Substitutions in a minibinder against a cyclic nucleotide-binding domain

The target is a cyclic nucleotide-binding domain-containing protein from a Poribacteria bacterium. Its binding site spans a C-terminal helix and neighbouring strands and loops.

Target sequence: MADVTREDLRRFCQGMPVGIFDGLEDEQLDAIAAITQRETFDDQQVIIEDGSDGDTMYLLLSGKVRVTKKLFFRSGRTIAQGEREIIELPAEWNPYFGELALFDAASIRTATVAGSEAGEYGVINNADFYALAEGDHDIGYVVLKNVLMKAVGTIRSGNQNVINLTTALSFSLTSR

Starting binder, 78 residues in three helices and a short tail: HDPVLDQFRDVAEYANSVAAAFLNGAPQAEVLAMLDEFRERLEDLVEKRDADPETPVTDDQIDLLYQLYNAIAGSYPI

The target helix presents Val162, Leu165 and Leu169, and the strands present Phe72, Arg74 and Ile79. All structures and binding outcomes here are predictions from modeled complexes, not measurements. Each step makes substitutions in the running best, initially the starting binder.

The first step is Ala15→Leu + Asp59→Val + Leu68→Phe. Ala15 grazes target Leu169, Asp59 rests on target Arg74, and Leu68 packs against target Leu165 and Thr166. The variant scores far below the start. Phe68 also reaches target Val162 and Leu169, but binder Asp63 loses its salt bridge to target Arg74, while Asp60 gains one. The ring may crowd the helix interface.

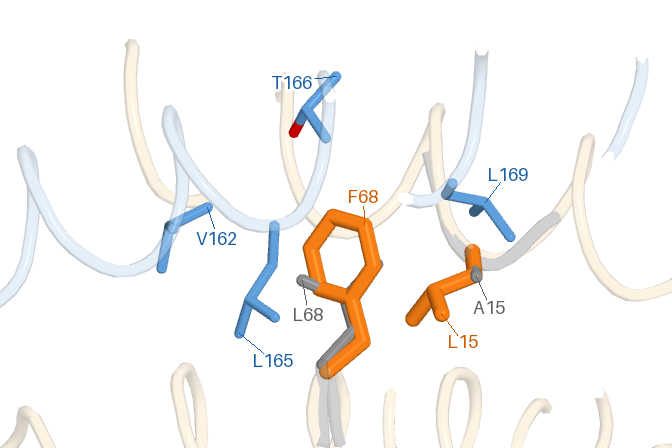
Leu68→Phe and Ala15→Leu near target Val162, Leu165, Thr166 and Leu169, with old side chains gray, new ones orange and target residues blue. Dashes in these pictures mark polar contacts in a single prediction; a bond that most other predictions lack is treated as absent in the text.

Ala15→Leu + Asp63→Leu repeats one substitution and replaces the aspartate paired with target Arg74. This is predicted to destabilize the complex. Both leucines only brush the target, so a charge pair is probably given up for little packing.

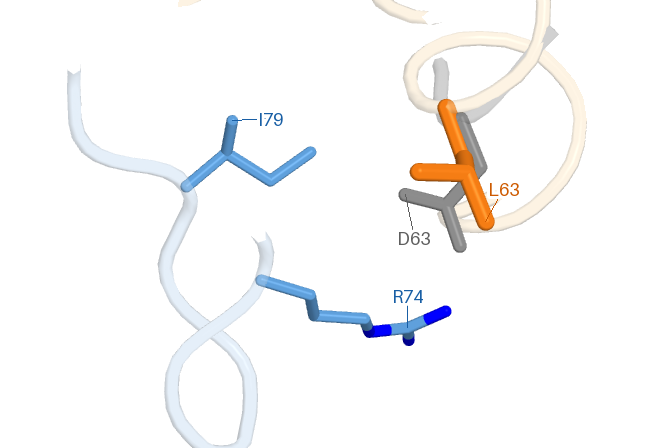
Asp63→Leu beside target Arg74 and Ile79.

In Asn16→Tyr + Glu43→His + Asn70→Gly, the first two residues make glancing contacts, while Asn70 packs on target Leu71 and Phe72 and hydrogen-bonds to the latter's backbone. The result falls far below the start. Tyr16 bonds to target Ser170 and His43 meets target Ile79, but Gly70 has no lasting contact. Losing that anchor and loosening the third helix may outweigh the gains.

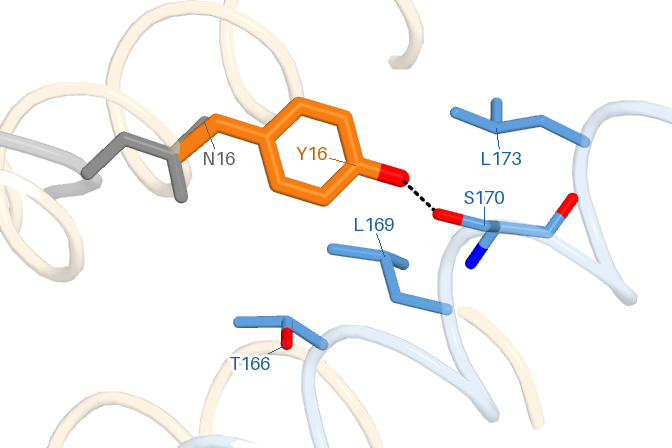
Asn16→Tyr with target Thr166, Leu169, Ser170 and Leu173.

Ala15→Gln + Phe22→Tyr + Pro77→Asp revisits the alanine and alters Phe22, on target Val162, and Pro77, on target Leu100 and Thr154. It scores below the start. Tyr22 adds contact with target Asn159, but Asp77 lands near target Glu99, where like charges probably repel.

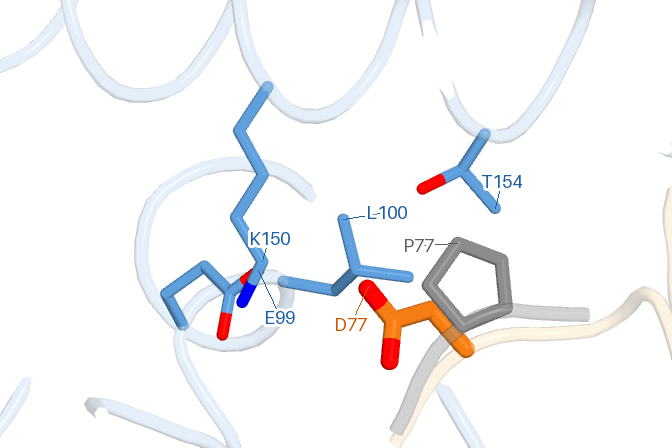
Pro77→Asp among target Glu99, Leu100, Lys150 and Thr154.

Next comes Arg49→Trp + Ile78→Pro. Arg49 has no steady partner, and the tail's Ile78 packs on target Val67, Phe97 and Val113. The pair is predicted to stabilize the complex and becomes the running best. Trp49 skims target Arg74, Arg77 and Ile79, while Pro78 keeps target Val67 and makes a backbone hydrogen bond with target Gly98. A stiffer tail may help, though either substitution could be responsible.

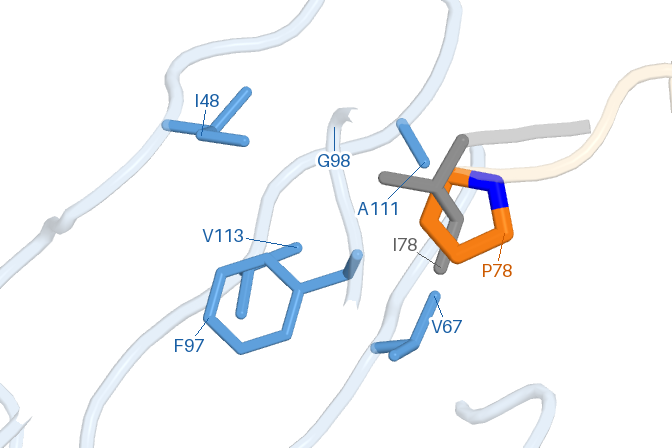
Ile78→Pro with target Val67, Phe97, Gly98 and Val113.

Asn16→Phe + Gln28→Arg + Ser75→Tyr follows. Asn16 now hydrogen-bonds to target Thr166 and Ser170, Gln28 lies lightly against the loop around target Ile108, and Ser75 grazes target Thr154, Gly158 and Val162. A large destabilization is predicted, although Arg28 pairs with target Asp104 and both rings pack on the target helix. Both aromatics tried at binder position 16 accompany steep drops, suggesting that bulk fits poorly there.

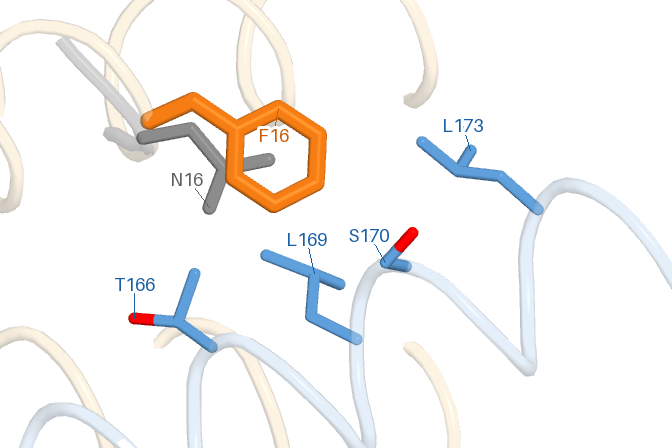
Asn16→Phe with target Thr166, Leu169, Ser170 and Leu173.

Ala19→Leu + Phe22→Leu + Ala71→Gly changes residues that all face target Val162, the phenylalanine closely and the alanines loosely. The variant scores far below the running best. It cannot be placed reliably on the target, so contacts offer no explanation. Leucine may overfill the space at 19, or glycine may weaken the third helix.

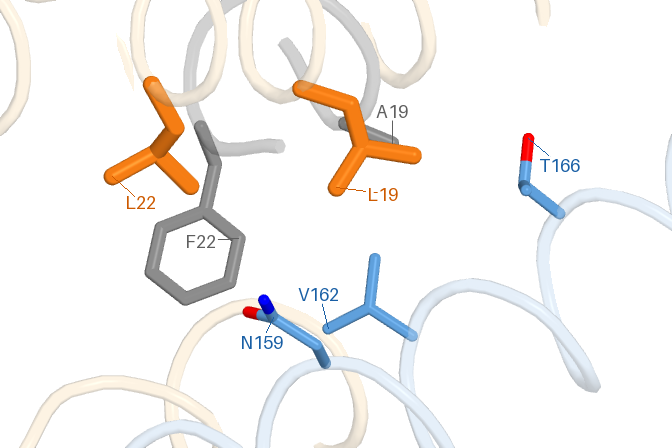
Ala19→Leu and Phe22→Leu, laid onto the earlier design's pose, near target Asn159, Val162 and Thr166.

In Tyr66→Arg + Leu68→Val + Pro77→Tyr, Tyr66 starts on target Phe72, Arg74 and Ile79, Leu68 on the target helix, and Pro77 on target Leu100. The change is predicted to destabilize the complex strongly. Arg66 bonds to the backbone of target Phe72 but brings positive charge beside target Arg74. Val68 loses target Val162, and Tyr77 shifts to target Val67. Repulsion and thinner helix packing are plausible costs.

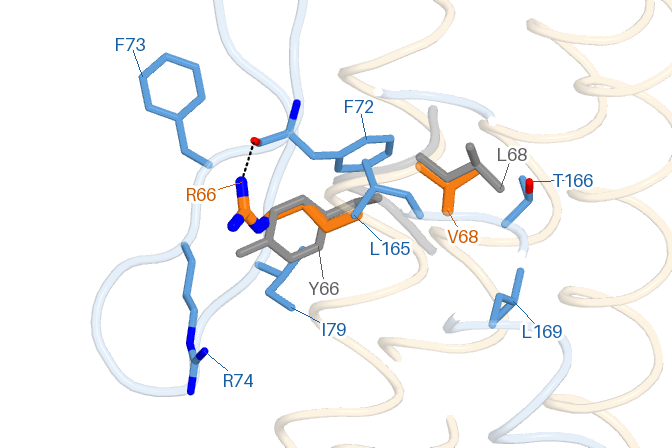
Tyr66→Arg and Leu68→Val with target Phe72, Arg74, Ile79, Leu165 and Thr166.

Val46→Ala + Tyr66→Val + Gly74→Ile changes the same tyrosine, a valine on target Ile79, and a glycine just touching target Lys69. It scores above the running best and replaces it. Ala46 keeps target Ile79, Val66 keeps target Phe72, and Ile74 packs on target Lys69 and Leu71. Binder Trp49 now rests on target Arg74, and binder Asp50 and Asp52 engage target Arg77. Smaller side chains may let this target segment settle closer.

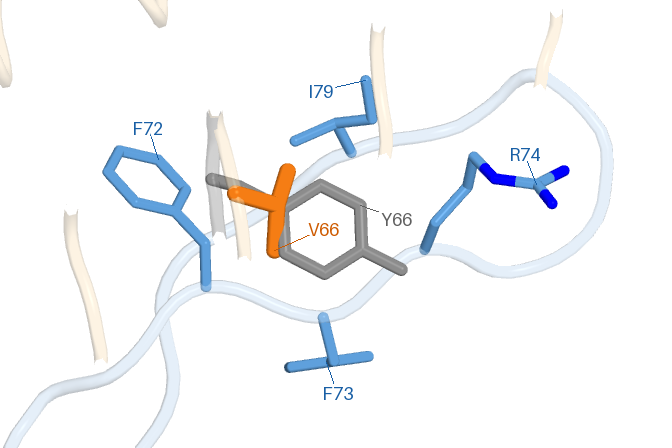
Tyr66→Val with target Phe72, Phe73, Arg74 and Ile79.

With Phe8→Tyr + Ile62→Met, the old residues pack on target Leu169 and Ile79, respectively. Predicted stability is essentially unchanged, and the running best stays. Tyr8 trades its packing for a hydrogen bond to target Ser172, apparently an even exchange, and Met62 preserves its contact.

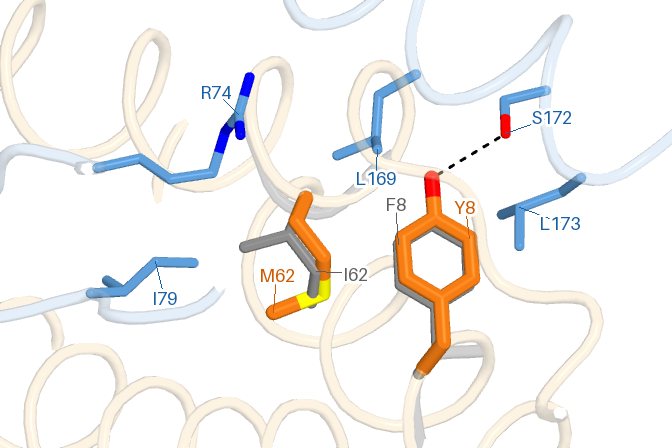
Phe8→Tyr and Ile62→Met with target Ile79, Leu169, Ser172 and Leu173.

Gln67→Leu + Ser75→Tyr replaces a glutamine on target Leu165 and the serine beside target Gly158. This scores far lower. Leu67 keeps its partner, and Tyr75 packs on target Thr154 and Gly158 without a hydrogen bond. The contacts do not clearly explain the drop.

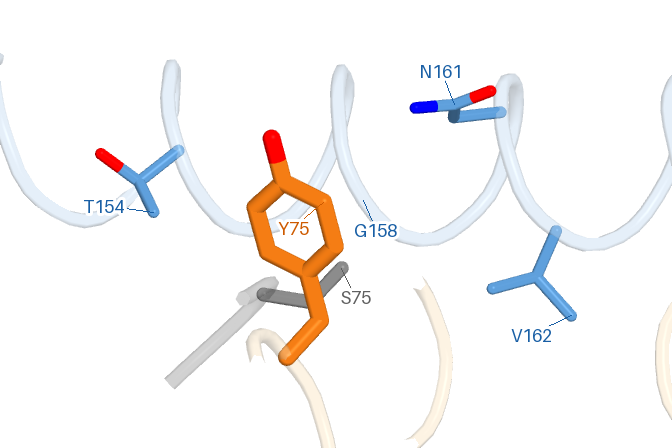
Ser75→Tyr with target Thr154, Gly158, Asn161 and Val162.

Phe22→Ile + Ile74→Gln removes a ring from target Asn159 and Val162 and an isoleucine from target Lys69 and Leu71. The variant scores level with the running best and is set aside. Ile22 loses steady contact, while Gln74 packs on target Leu71 and Ile86. The ring seems dispensable, and position 74 seems to accept a neutral polar chain.

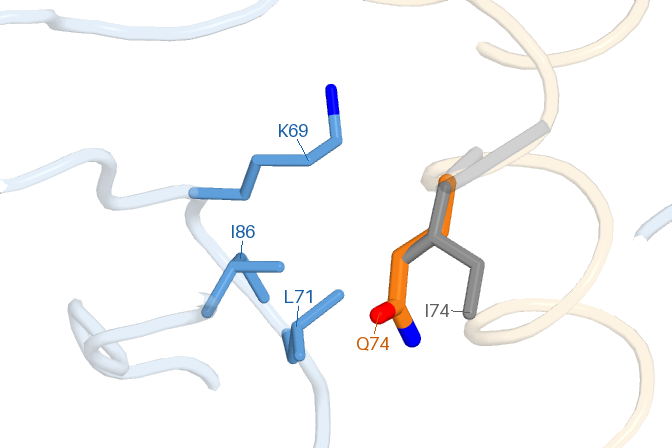
Ile74→Gln with target Lys69, Leu71 and Ile86.

In Leu65→Phe + Ile74→Lys + Pro77→Lys, that isoleucine changes along with Leu65, on target Leu169, and Pro77, on target Leu100. The complex is predicted to be much less stable. Phe65 gains no new partner, Lys77 leaves target Leu100, and Lys74 sits on target Leu71 and Ile86. Charge on this hydrophobic patch near target Lys69 may be costly, as may a floppier tail.

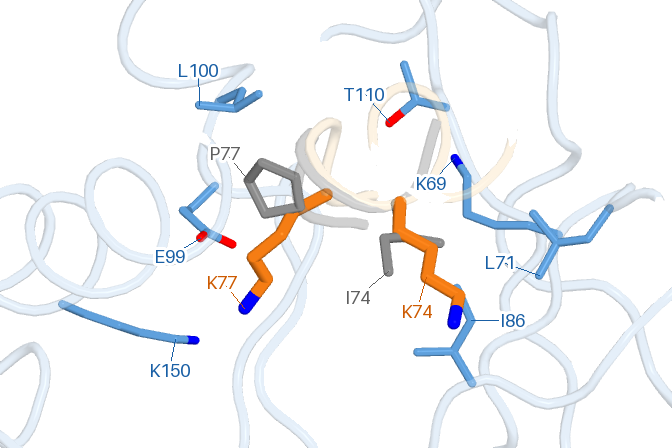
Ile74→Lys and Pro77→Lys with target Lys69, Leu71, Ile86, Leu100 and Thr110.

Gln7→Glu + Ser75→Tyr pairs the serine beside target Gly158 with a glutamine that has no steady contact. The combination scores far below the running best. Glu7 stays clear, while Tyr75 bonds to target Asn161 and binder Ile72 loses target Val162. The tyrosine is the likelier cause, perhaps wedging the helices apart in this setting.

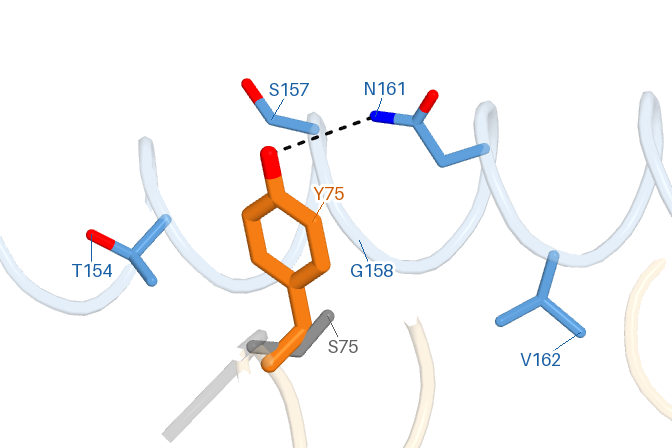
Ser75→Tyr with target Thr154, Ser157, Gly158 and Asn161.

Phe22→Leu + Leu68→Ile + Ser75→Tyr changes three residues that touch target Val162. Together they are predicted to stabilize the complex, giving a new running best. Leu22 makes only light contact, and Ile68 packs on target Leu165, Thr166 and Leu169. Tyr75 now hydrogen-bonds to target Asn159 and the backbone of target Ile155. Shrinking residue 22 may open room that the tyrosine previously lacked, though no variant isolates this.

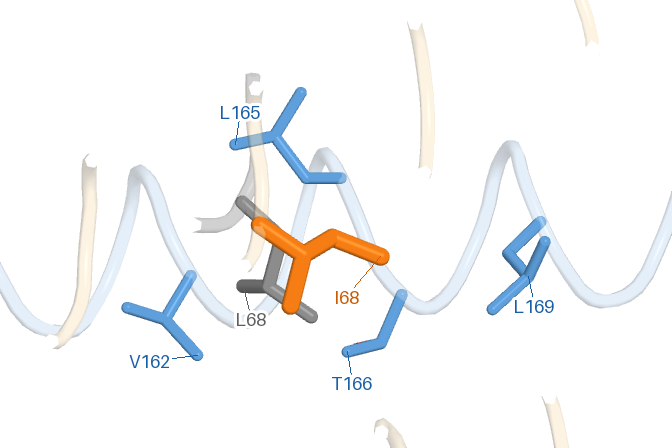
Leu68→Ile with target Val162, Leu165, Thr166 and Leu169.

For Ala46→Ile + Asp59→Glu + Ala71→Asn, Ala46 begins on target Ile79, Asp59 forms a salt bridge with target Arg74, and Ala71 grazes the target helix. The variant scores below the running best. Glu59 keeps the bridge, Ile46 reaches target Phe72, and Asn71 bonds to target Gly158 and Asn161. Yet binder Phe8, Leu42 and Trp49 lose packing, suggesting that the added bulk displaces other contacts.

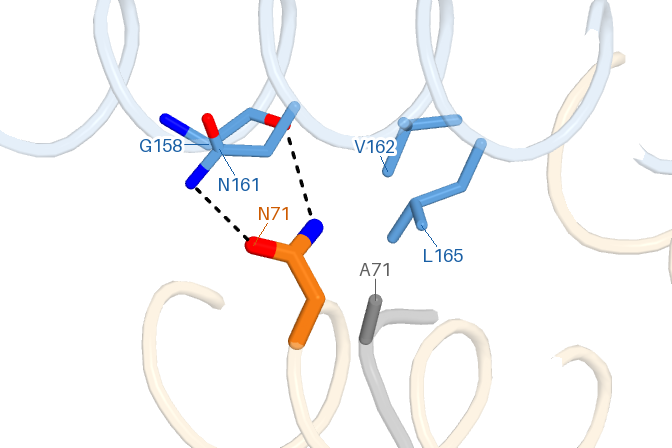
Ala71→Asn with target Gly158, Asn161, Val162 and Leu165.

Tyr69→Leu + Ile74→Gly + Pro78→Val alters Tyr69, on target Phe72, Ile74, on target Lys69 and Ile86, and Pro78, now on target Asp50 and Gly51. Destabilization is predicted. Leu69 keeps its partner and Val78 finds target Phe97, but Gly74 gives up its packing and binder Tyr75 loses its bonds to the target backbone. The third helix's end is probably less well anchored.

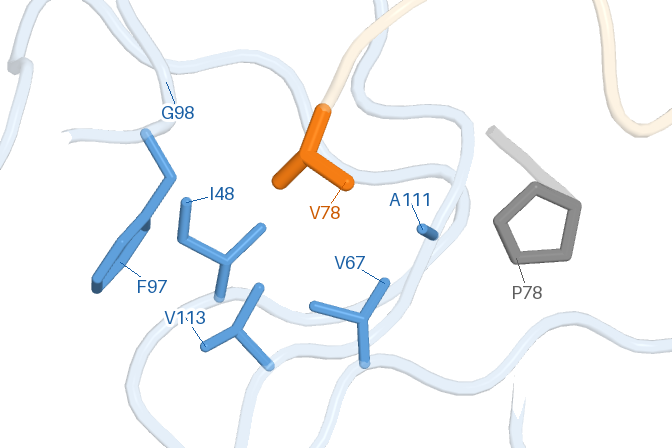
Pro78→Val, with the old binder laid onto the new pose, among target Val67, Phe97, Gly98 and Val113.

Ala46→Gly + Asp59→Glu + Ala71→Pro returns to the residues facing target Ile79, Arg74 and Leu165. It scores below the running best. Glu59 again keeps the salt bridge, but Gly46 only brushes the target. Pro71 packs on target Leu165 yet probably distorts its own helix, whose Gln61 and Gln67 lose contacts.

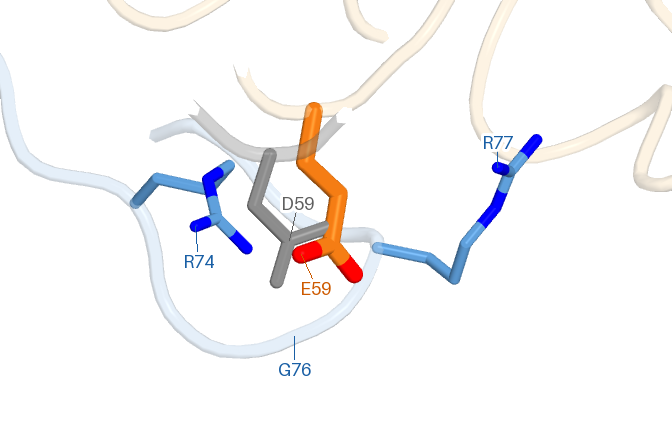
Asp59→Glu with target Arg74, Gly76 and Arg77.

The best design overall carries Phe22→Leu + Val46→Ala + Arg49→Trp + Tyr66→Val + Leu68→Ile + Gly74→Ile + Ser75→Tyr + Ile78→Pro. It scores far above the start, with a confidently modeled interface.

Final sequence: HDPVLDQFRDVAEYANSVAAALLNGAPQAEVLAMLDEFRERLEDLAEKWDADPETPVTDDQIDLLVQIYNAIAIYYPP

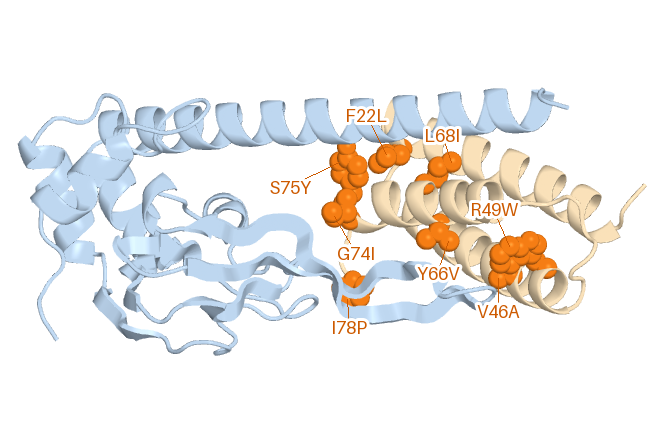
The final complex, with the target pale blue, the binder pale orange and side chains that differ from the start as orange spheres.

Against the target helix, the predictions favor hydrophobic packing from binder Phe8, Ala12, Leu23, Leu64, Leu65 and Ile68, with alanine kept at 19 and 71. Tyr75 adds hydrogen bonds, but is favored only alongside Leu22 and Ile68. Against the strands, they favor binder Asp59 and Asp63 paired with target Arg74, Trp49 on target Arg74 and Arg77, and Asn70 bonded to the backbone of target Phe72. They also favor compact side chains at binder positions 46 and 66, an uncharged side chain at 74, and prolines at 77 and 78.

The predictions argue against aromatics at binder positions 16 and 68, positive charge at 66 or 74, acid near target Glu99, and glycine or proline within the contacting helices. Because substitutions come in groups, these preferences are inferences about combinations.